# Editing a minibinder against TraB

A lone phenylalanine stands out among the aliphatic and polar side chains of a mostly helical site on the bacterial conjugal transfer protein TraB. Here we edit an 81-residue minibinder against that site. All structures and outcomes come from comparing computer predictions, and none is measured.

Target sequence: MDKIQKQALQVAKEIVVKFIEVGRISPSNFSEHFNAIHADVVASIVEQENKLAGDGALDGNGDAR

Starting binder: SFLENSAAIRLIEFVVELPNKFAPGAGESIVSNPRIRALLKLMIKFVVELLYIDSPEERRRKFEEYKAELRAAAERLLGSQ

Structure prediction before any mutation:
Amino acid sequence: MDKIQKQALQVAKEIVVKFIEVGRISPSNFSEHFNAIHADVVASIVEQENKLAGDGALDGNGDAR
Amino acid sequence: SFLENSAAIRLIEFVVELPNKFAPGAGESIVSNPRIRALLKLMIKFVVELLYIDSPEERRRKFEEYKAELRAAAERLLGSQ
């Protein structure tokens, strides 16, 4: 499991736990909510990493303008 | 790390503690409601962006900006309903 996946697990866990604490997620539907939230976190981390790599690439290669 | 980023954690708490805005039918799945899921995706985007900010001062400023945007988004998606 790479570092992005491990970080995404930590973020998703915190989100889901806080929703359980306020009664918006129950233990019986935990897996459904966790899987959806984890996927959204992974997508956001990948997008942020691409933006940061693209900013560096734009500064260093492709953005001639 | 994420656990040391208090701004990110507090942003999650802020969204989770929007009870009147986040009370889709009691017991309803948060992720199956498209409006709530859109709000969650926006929150997740901002939480992730906070993870990539090293300056505590910049994190605090961005937290206030993100919180205001999430409150406005919650009104558009859930509260004007």
């Amino acid at each position: 499991m790479d570092k992005i996946q491990k970080q995404a697990l930590q973020v998703a866990k915190e989100i889901v736990v806080k929703f359980i604490e306020v009664g918006r997620i129950s233990p019986s539907n935990f897996s459904e909510h966790f899987n959806a939230i984890h996927a959204d976190v992974v997508a956001s981390i990948v997008e942020q990493e691409n933006k940061l790599a693209g900013d560096g690439a734009l500064d260093g290669n492709g953005d001639a303008r | 790390s994420f656990l040391e980023n208090s701004a990110a954690i507090r942003l999650i708490e802020f969204v989770v503690e929007l009870p009147n805005k986040f009370a889709p039918g009691a017991g309803e799945s948060i992720v199956s409601n498209p409006r709530i899921r859109a709000l969650l995706k926006l929150m997740i985007k901002f939480v992730v962006e906070l993870l990539y900010i090293d300056s505590p001062e910049e994190r605090r400023r961005k937290f206030e900006e993100y919180k205001a945007e999430l409150r406005a988004a919650a009104e558009r998606l859930l509260g004007s309903q």

The binder's first helix lays I12 and V16 against target I15, K18, F19 and V22. A loop brings I30 and V31 to target H33, and the second helix runs I44, V48 and Y52 along the target from D40 to L52. Each trial edits the incumbent, the best design so far, and edits carry forward only if the variant beats it.

## Trial 1: N20Q

Binding with N20Q is predicted to hold. Binder N20, in the first helix, has no stable partner, and the longer glutamine only grazes target R24. The starting design remains the incumbent.

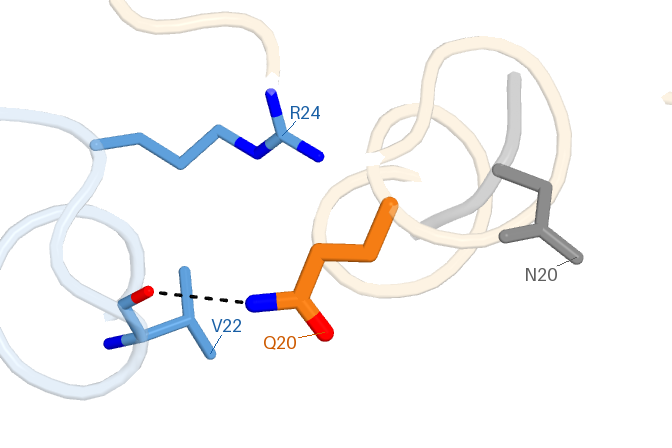
N20Q beside target V22 and R24, with the old side chain gray, the new one orange and target residues blue. Throughout, dashed lines are the polar contacts of just the one model drawn; the text counts only contacts that most of the models share.

## Trial 2: K45R

The sequence containing K45R is expected to bind with unchanged tightness. This second-helix edit keeps the positive charge, and arginine, like lysine, merely brushes target S44.

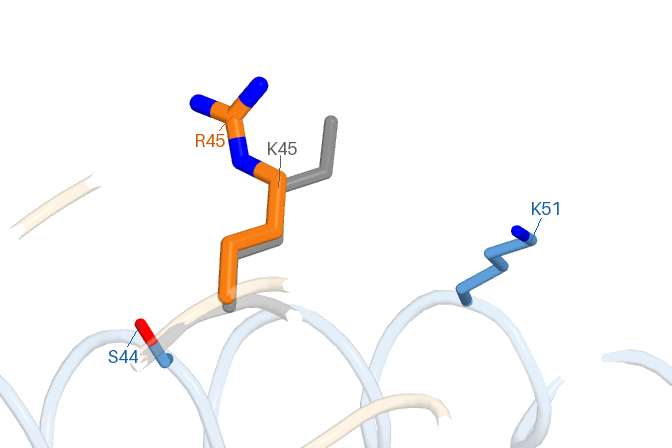
K45R with target S44 and K51.

## Trial 3: F2L

The F2L variant is modelled as performing on par with the incumbent. In the binder's opening loop, F2 rests on target Q10, V11 and E14. Leucine keeps the latter two, suggesting that an aromatic ring is dispensable here.

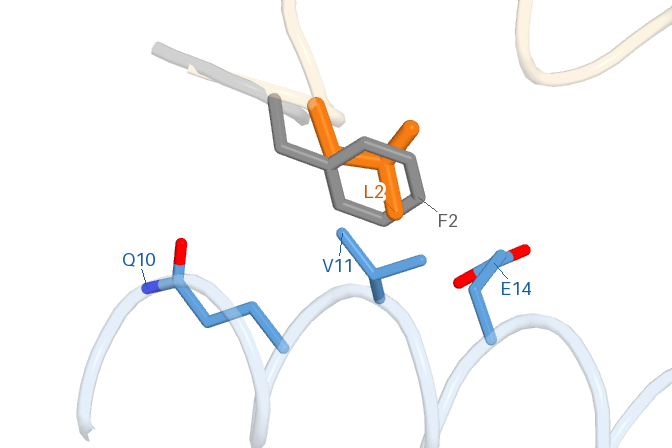
F2L with target Q10, V11 and E14.

## Trial 4: F2P/E4L/E28I

For the F2P/E4L/E28I variant, predicted binding strength persists. All three edits lie in loops. Proline trades the partners of F2 for target Q7, while L4 picks up target E14, where E4 had no lasting contact. Position 28 skims target R24 either way, and binder I30 loses its packing there. The gains and losses may cancel.

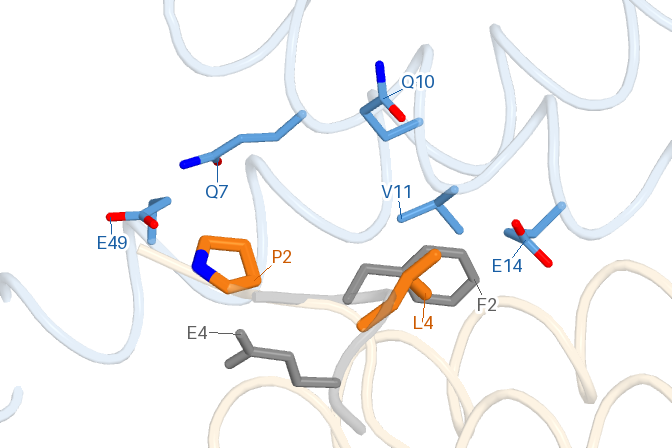
F2P and E4L with target Q7, Q10, V11 and E14, the old binder overlaid on the new pose.

## Trial 5: E13Q/A23K/V48H

Computed binding with E13Q/A23K/V48H worsens. In the first helix, neutral Q13 turns a salt bridge with target K18 into a hydrogen bond. Loop residue K23, like alanine, hardly meets target R24, though it brings a like charge nearby. In the second helix, H48 hydrogen-bonds to target Q7 and Q48 but leaves S44, and binder Y52 stops packing against target Q48 and E49. Either the altered charges or the bulkier ring could be responsible.

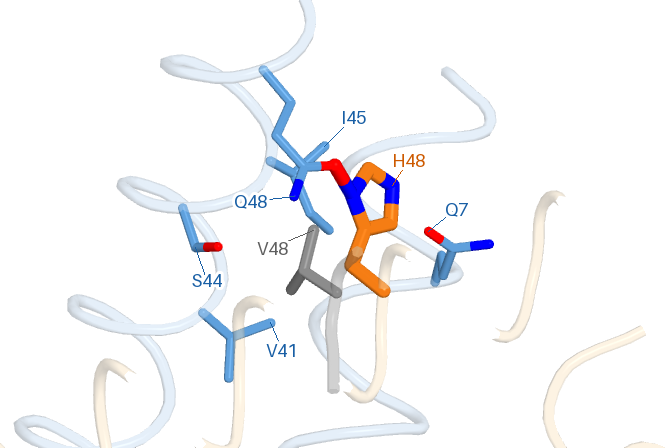
V48H with target Q7, S44, I45 and Q48.

## Trial 6: F2Y/I9W/I44Q

The sequence containing F2Y/I9W/I44Q is predicted to bind more loosely. Y2 retains only target Q10. In the first helix, W9 settles onto target E14 and K18, which isoleucine only grazed, and binder L3 also gains target E14. Meanwhile Q44 keeps target V41 but loses I15 and D40. A polar amide in this largely hydrophobic patch is a plausible cause, although the trial does not isolate it.

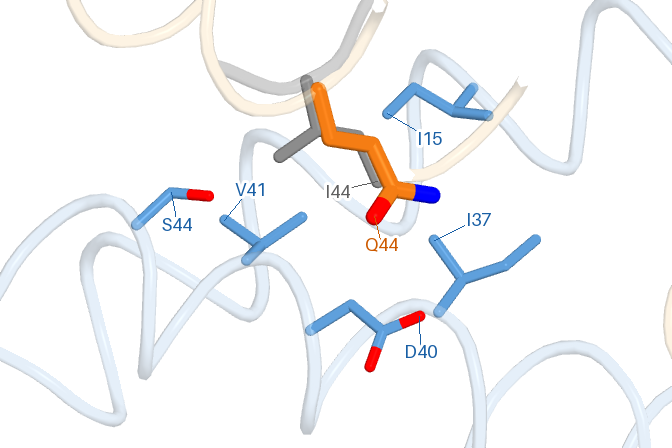
I44Q with target I15, D40 and V41.

## Trial 7: I30Y

Against the target, the I30Y variant is expected to match the incumbent. Binder I30 nestles among target F19, R24, I25 and H33. Tyrosine packs only against F19 but preserves the backbone hydrogen bond to H33. That bond needs no particular side chain, which may explain the tolerance.

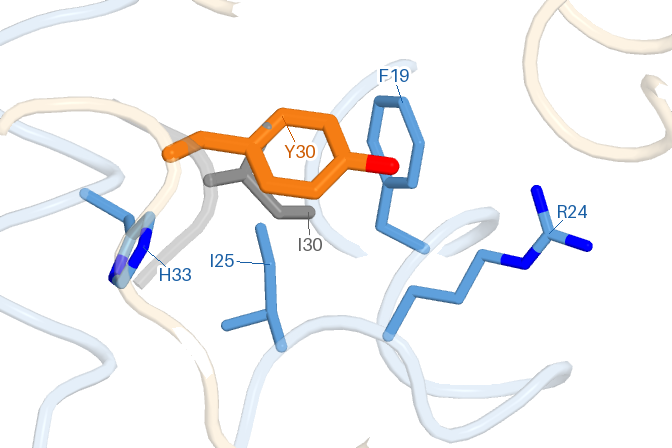
I30Y with target F19, R24, I25 and H33.

## Trial 8: V31P/R37L/I44R

For the V31P/R37L/I44R variant, predicted binding strength shrinks sharply. No reliable bound arrangement emerges, so only the old contacts can guide us. Proline constrains the loop where V31 lay against target H33, A36 and I37. Leucine cannot make the salt bridge from second-helix R37 to target D40. Arginine brings a long, charged side chain to where I44 met target I15 and V41. Any of these could contribute.

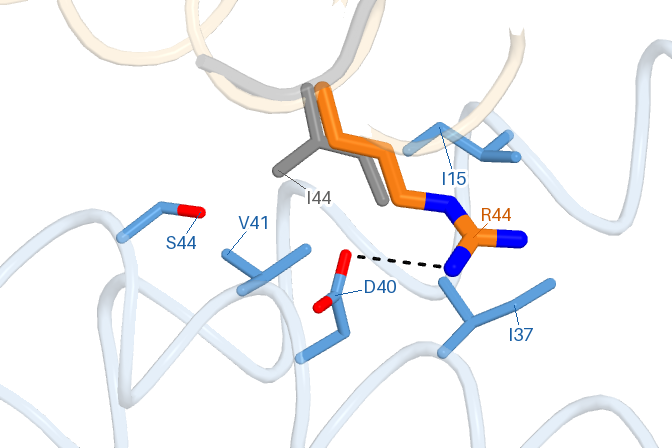
I44R with target I15, I37, D40 and V41.

## Trial 9: A23S

Modelled binding with A23S holds. The serine adds a hydroxyl to the loop and hydrogen-bonds to target R24, which alanine scarcely reached. Such a bond may do little more than replace one with water.

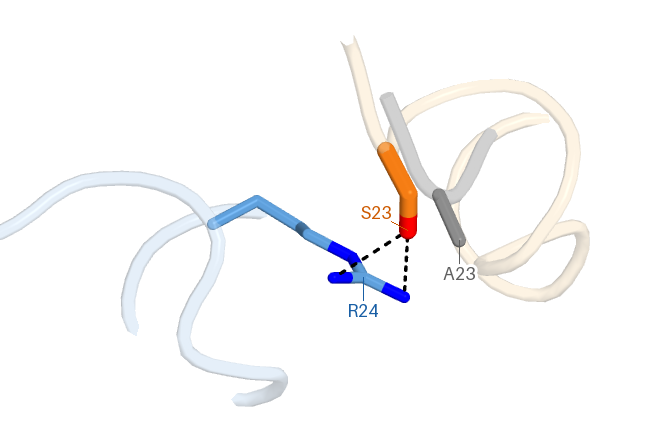
A23S with target R24.

## Trial 10: F2I/K45N/V48N

The sequence containing F2I/K45N/V48N is computed to bind about as tightly as the incumbent. I2 keeps the partners of F2. Both asparagines hydrogen-bond to target S44, while N48 packs against only target I45, giving up S44 and Q48. Binder V31 gains target E32. The new contacts may offset the reduced packing.

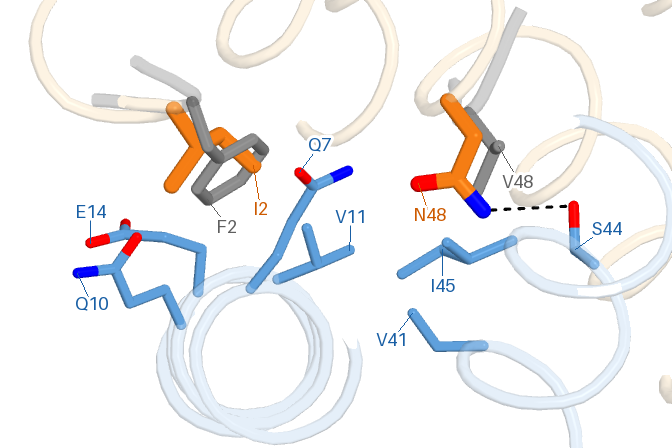
V48N and F2I with target Q10, V11, E14, S44 and I45.

## Trial 11: A23Y/I30Q/Y52R

The A23Y/I30Q/Y52R variant performs level with the incumbent in the prediction. Y23 reaches target F19 and R24, and binder N20 gains a hydrogen bond to that arginine. In exchange, Q30 retains only target H33, backbone bond included. R52 keeps target L52 but loses Q48 and E49. Again, the changes may balance.

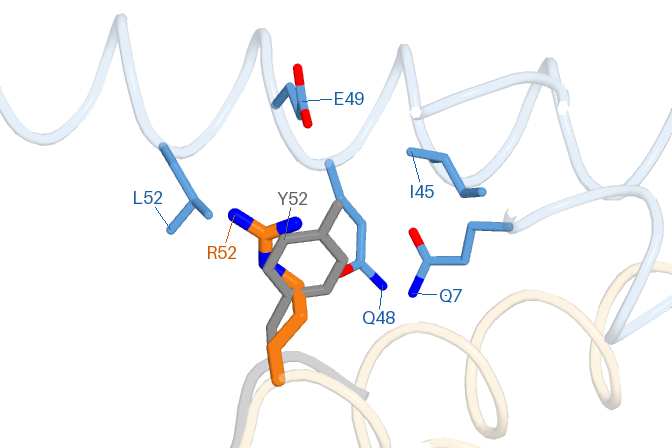
Y52R with target Q48, E49 and L52.

## Trial 12: I9V/I44R/V47M

For the I9V/I44R/V47M variant, expected binding strength falls steeply, and the binder cannot be placed with confidence. Beforehand, I9 only skimmed target E14 and K18, as second-helix V47 did target V11, whereas I44 was well packed. Both large losses so far share I44R, which suggests that a bulky, charged side chain fits poorly beside target I15 and V41. The accompanying edits keep this an inference.

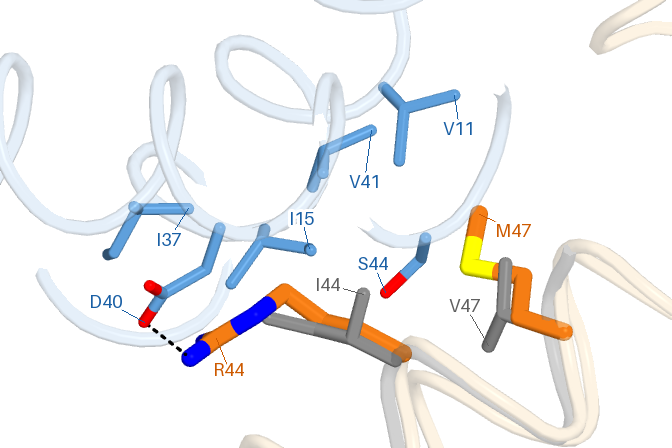
I44R and V47M with target V11, I15, D40 and V41.

## Trial 13: F22T/I30Y/V48T

Binding with F22T/I30Y/V48T is predicted to stay level. At the end of the first helix, T22 gives up both packing against target F19 and a backbone bond to target R24. Y30 now lies against target H33, A36 and I37, keeping its backbone bond and adding a hydrogen bond to target D40. T48, shaped much like valine, leaves target Q48 but keeps S44 and I45, and hydrogen-bonds to the serine. These gains may cover the losses.

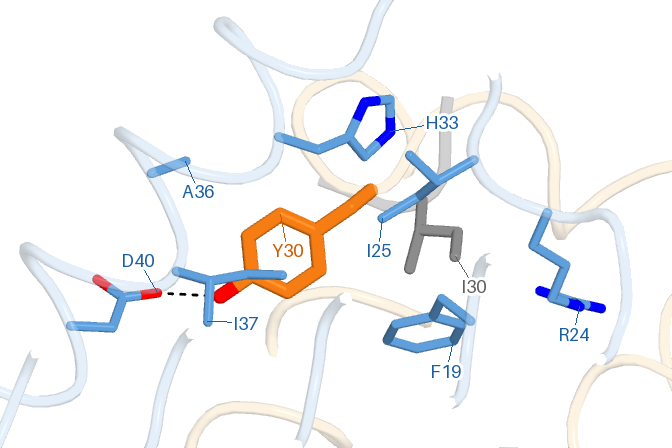
I30Y with target F19, H33, A36, I37 and D40.

## Trial 14: P19I

The sequence containing P19I is predicted to bind more tightly and becomes the incumbent. Binder P19, in the first helix, made no stable contact, whereas isoleucine packs against the ring of target F19. Next door, binder N20 now rests on target V22 and hydrogen-bonds to target R24.

This single edit earns the credit. A branched hydrocarbon suits an aromatic surface, and removing a proline may also let the helix settle so that its neighbour engages.

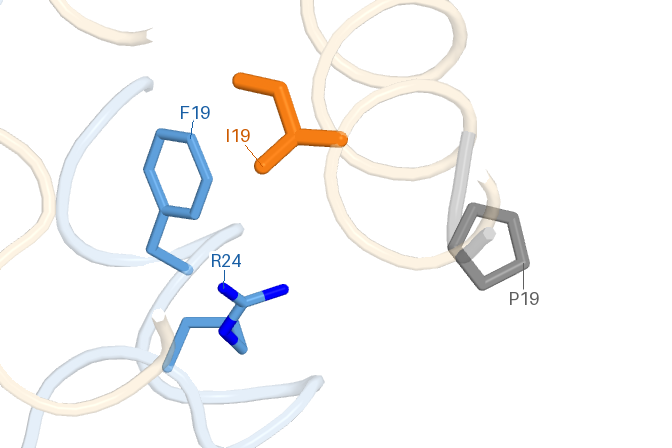
P19I with target F19 and R24, the old binder overlaid on the new pose.

## Trial 15: F2P/I12L/V31L

The F2P/I12L/V31L variant is modelled as performing worse than the incumbent, which now carries P19I. P2 keeps only target Q10, L12 exchanges target E14 for F19, and L31 keeps target H33 but loses A36.

The effects spread. Binder N20 leaves target V22, I44 shifts from target I15 to I37, and a backbone bond to target R24 passes from binder A23 to G27. Together the edits seem to reseat the binder less favorably.

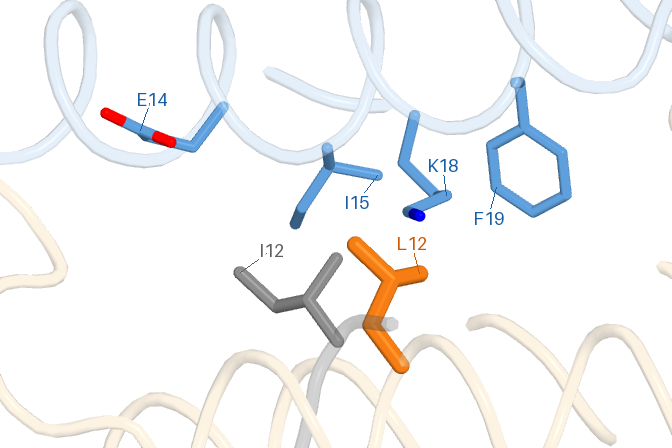
I12L with target E14, I15, K18 and F19.

## Trial 16: L3F/A7D/N20Q

For the L3F/A7D/N20Q variant, computed binding strength grows, and all three edits join the incumbent. Loop residue F3 lightly touches target Q10 and K13, where leucine had no steady partner. First-helix position 7 stays out of contact, and Q20 repeats the contacts of N20 with target V22 and R24. Far away, binder E49 gains a salt bridge to target K51.

The local contacts do not explain the gain. N20Q was neutral alone, but that was before P19I, so its share remains unknown.

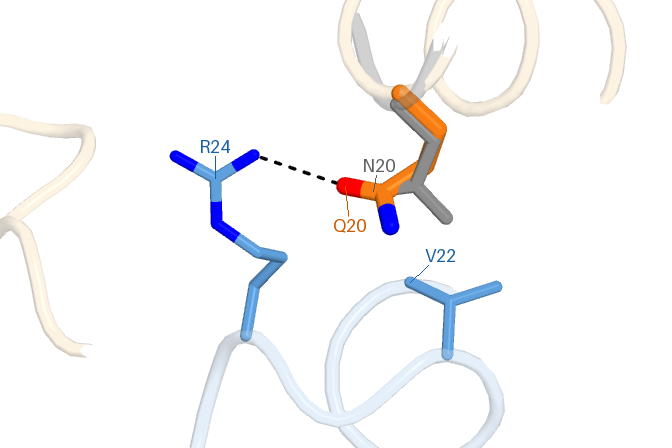
N20Q with target V22 and R24.

## Trial 17: I9V/K45R/K67M

Binding with I9V/K45R/K67M is expected to hold, so the incumbent stays. V9 just brushes target K18 and no longer E14, R45 grazes target S44 as lysine did, and third-helix position 67 has no stable target contact before or after.

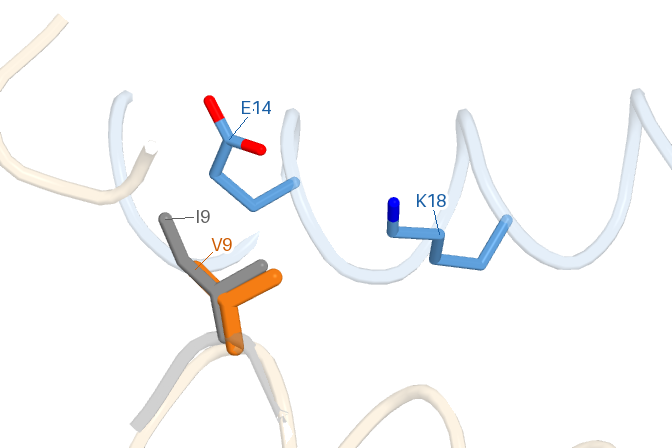
I9V with target E14 and K18.

## The design with L3F/A7D/P19I/N20Q

The overall best comes from trial 16. It is predicted to bind far better than the starting design, with a confidently modelled interface.

Final binder: SFFENSDAIRLIEFVVELIQKFAPGAGESIVSNPRIRALLKLMIKFVVELLYIDSPEERRRKFEEYKAELRAAAERLLGSQ

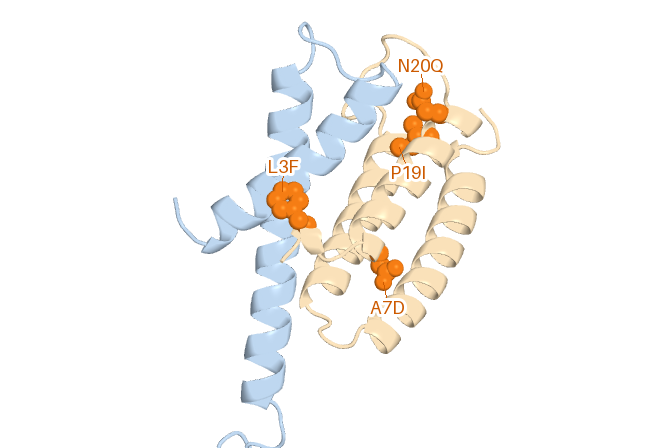
The whole final complex, with the target pale blue, the binder pale orange and the side chains changed by L3F/A7D/P19I/N20Q as orange spheres.

## What TraB wants from a binder

The predictions favor a hydrophobic core over target I15, F19, V22 and V41, supplied by binder I12, V16, I19, L40, M43 and I44. The clearest lesson is isoleucine in place of proline at binder position 19, facing the target's phenylalanine.

Around that core, the favored design offers an amide at position 20 and loop backbone bonds to target R24 and H33. It pairs binder E13, R37 and E49 with the opposite charges of target K18, D40 and K51. Binder V31 covers target A36 and I37, while V48 and Y52 extend the packing to target I45 and L52.

Binder positions 2, 23, 30 and 45 accept varied side chains, and position 48 tolerates small polar ones in the combinations tried. Above all, the predictions argue against a polar or charged residue at position 44. They also disfavor E13Q/A23K/V48H and F2P/I12L/V31L, though each of these warnings rests on edits made together.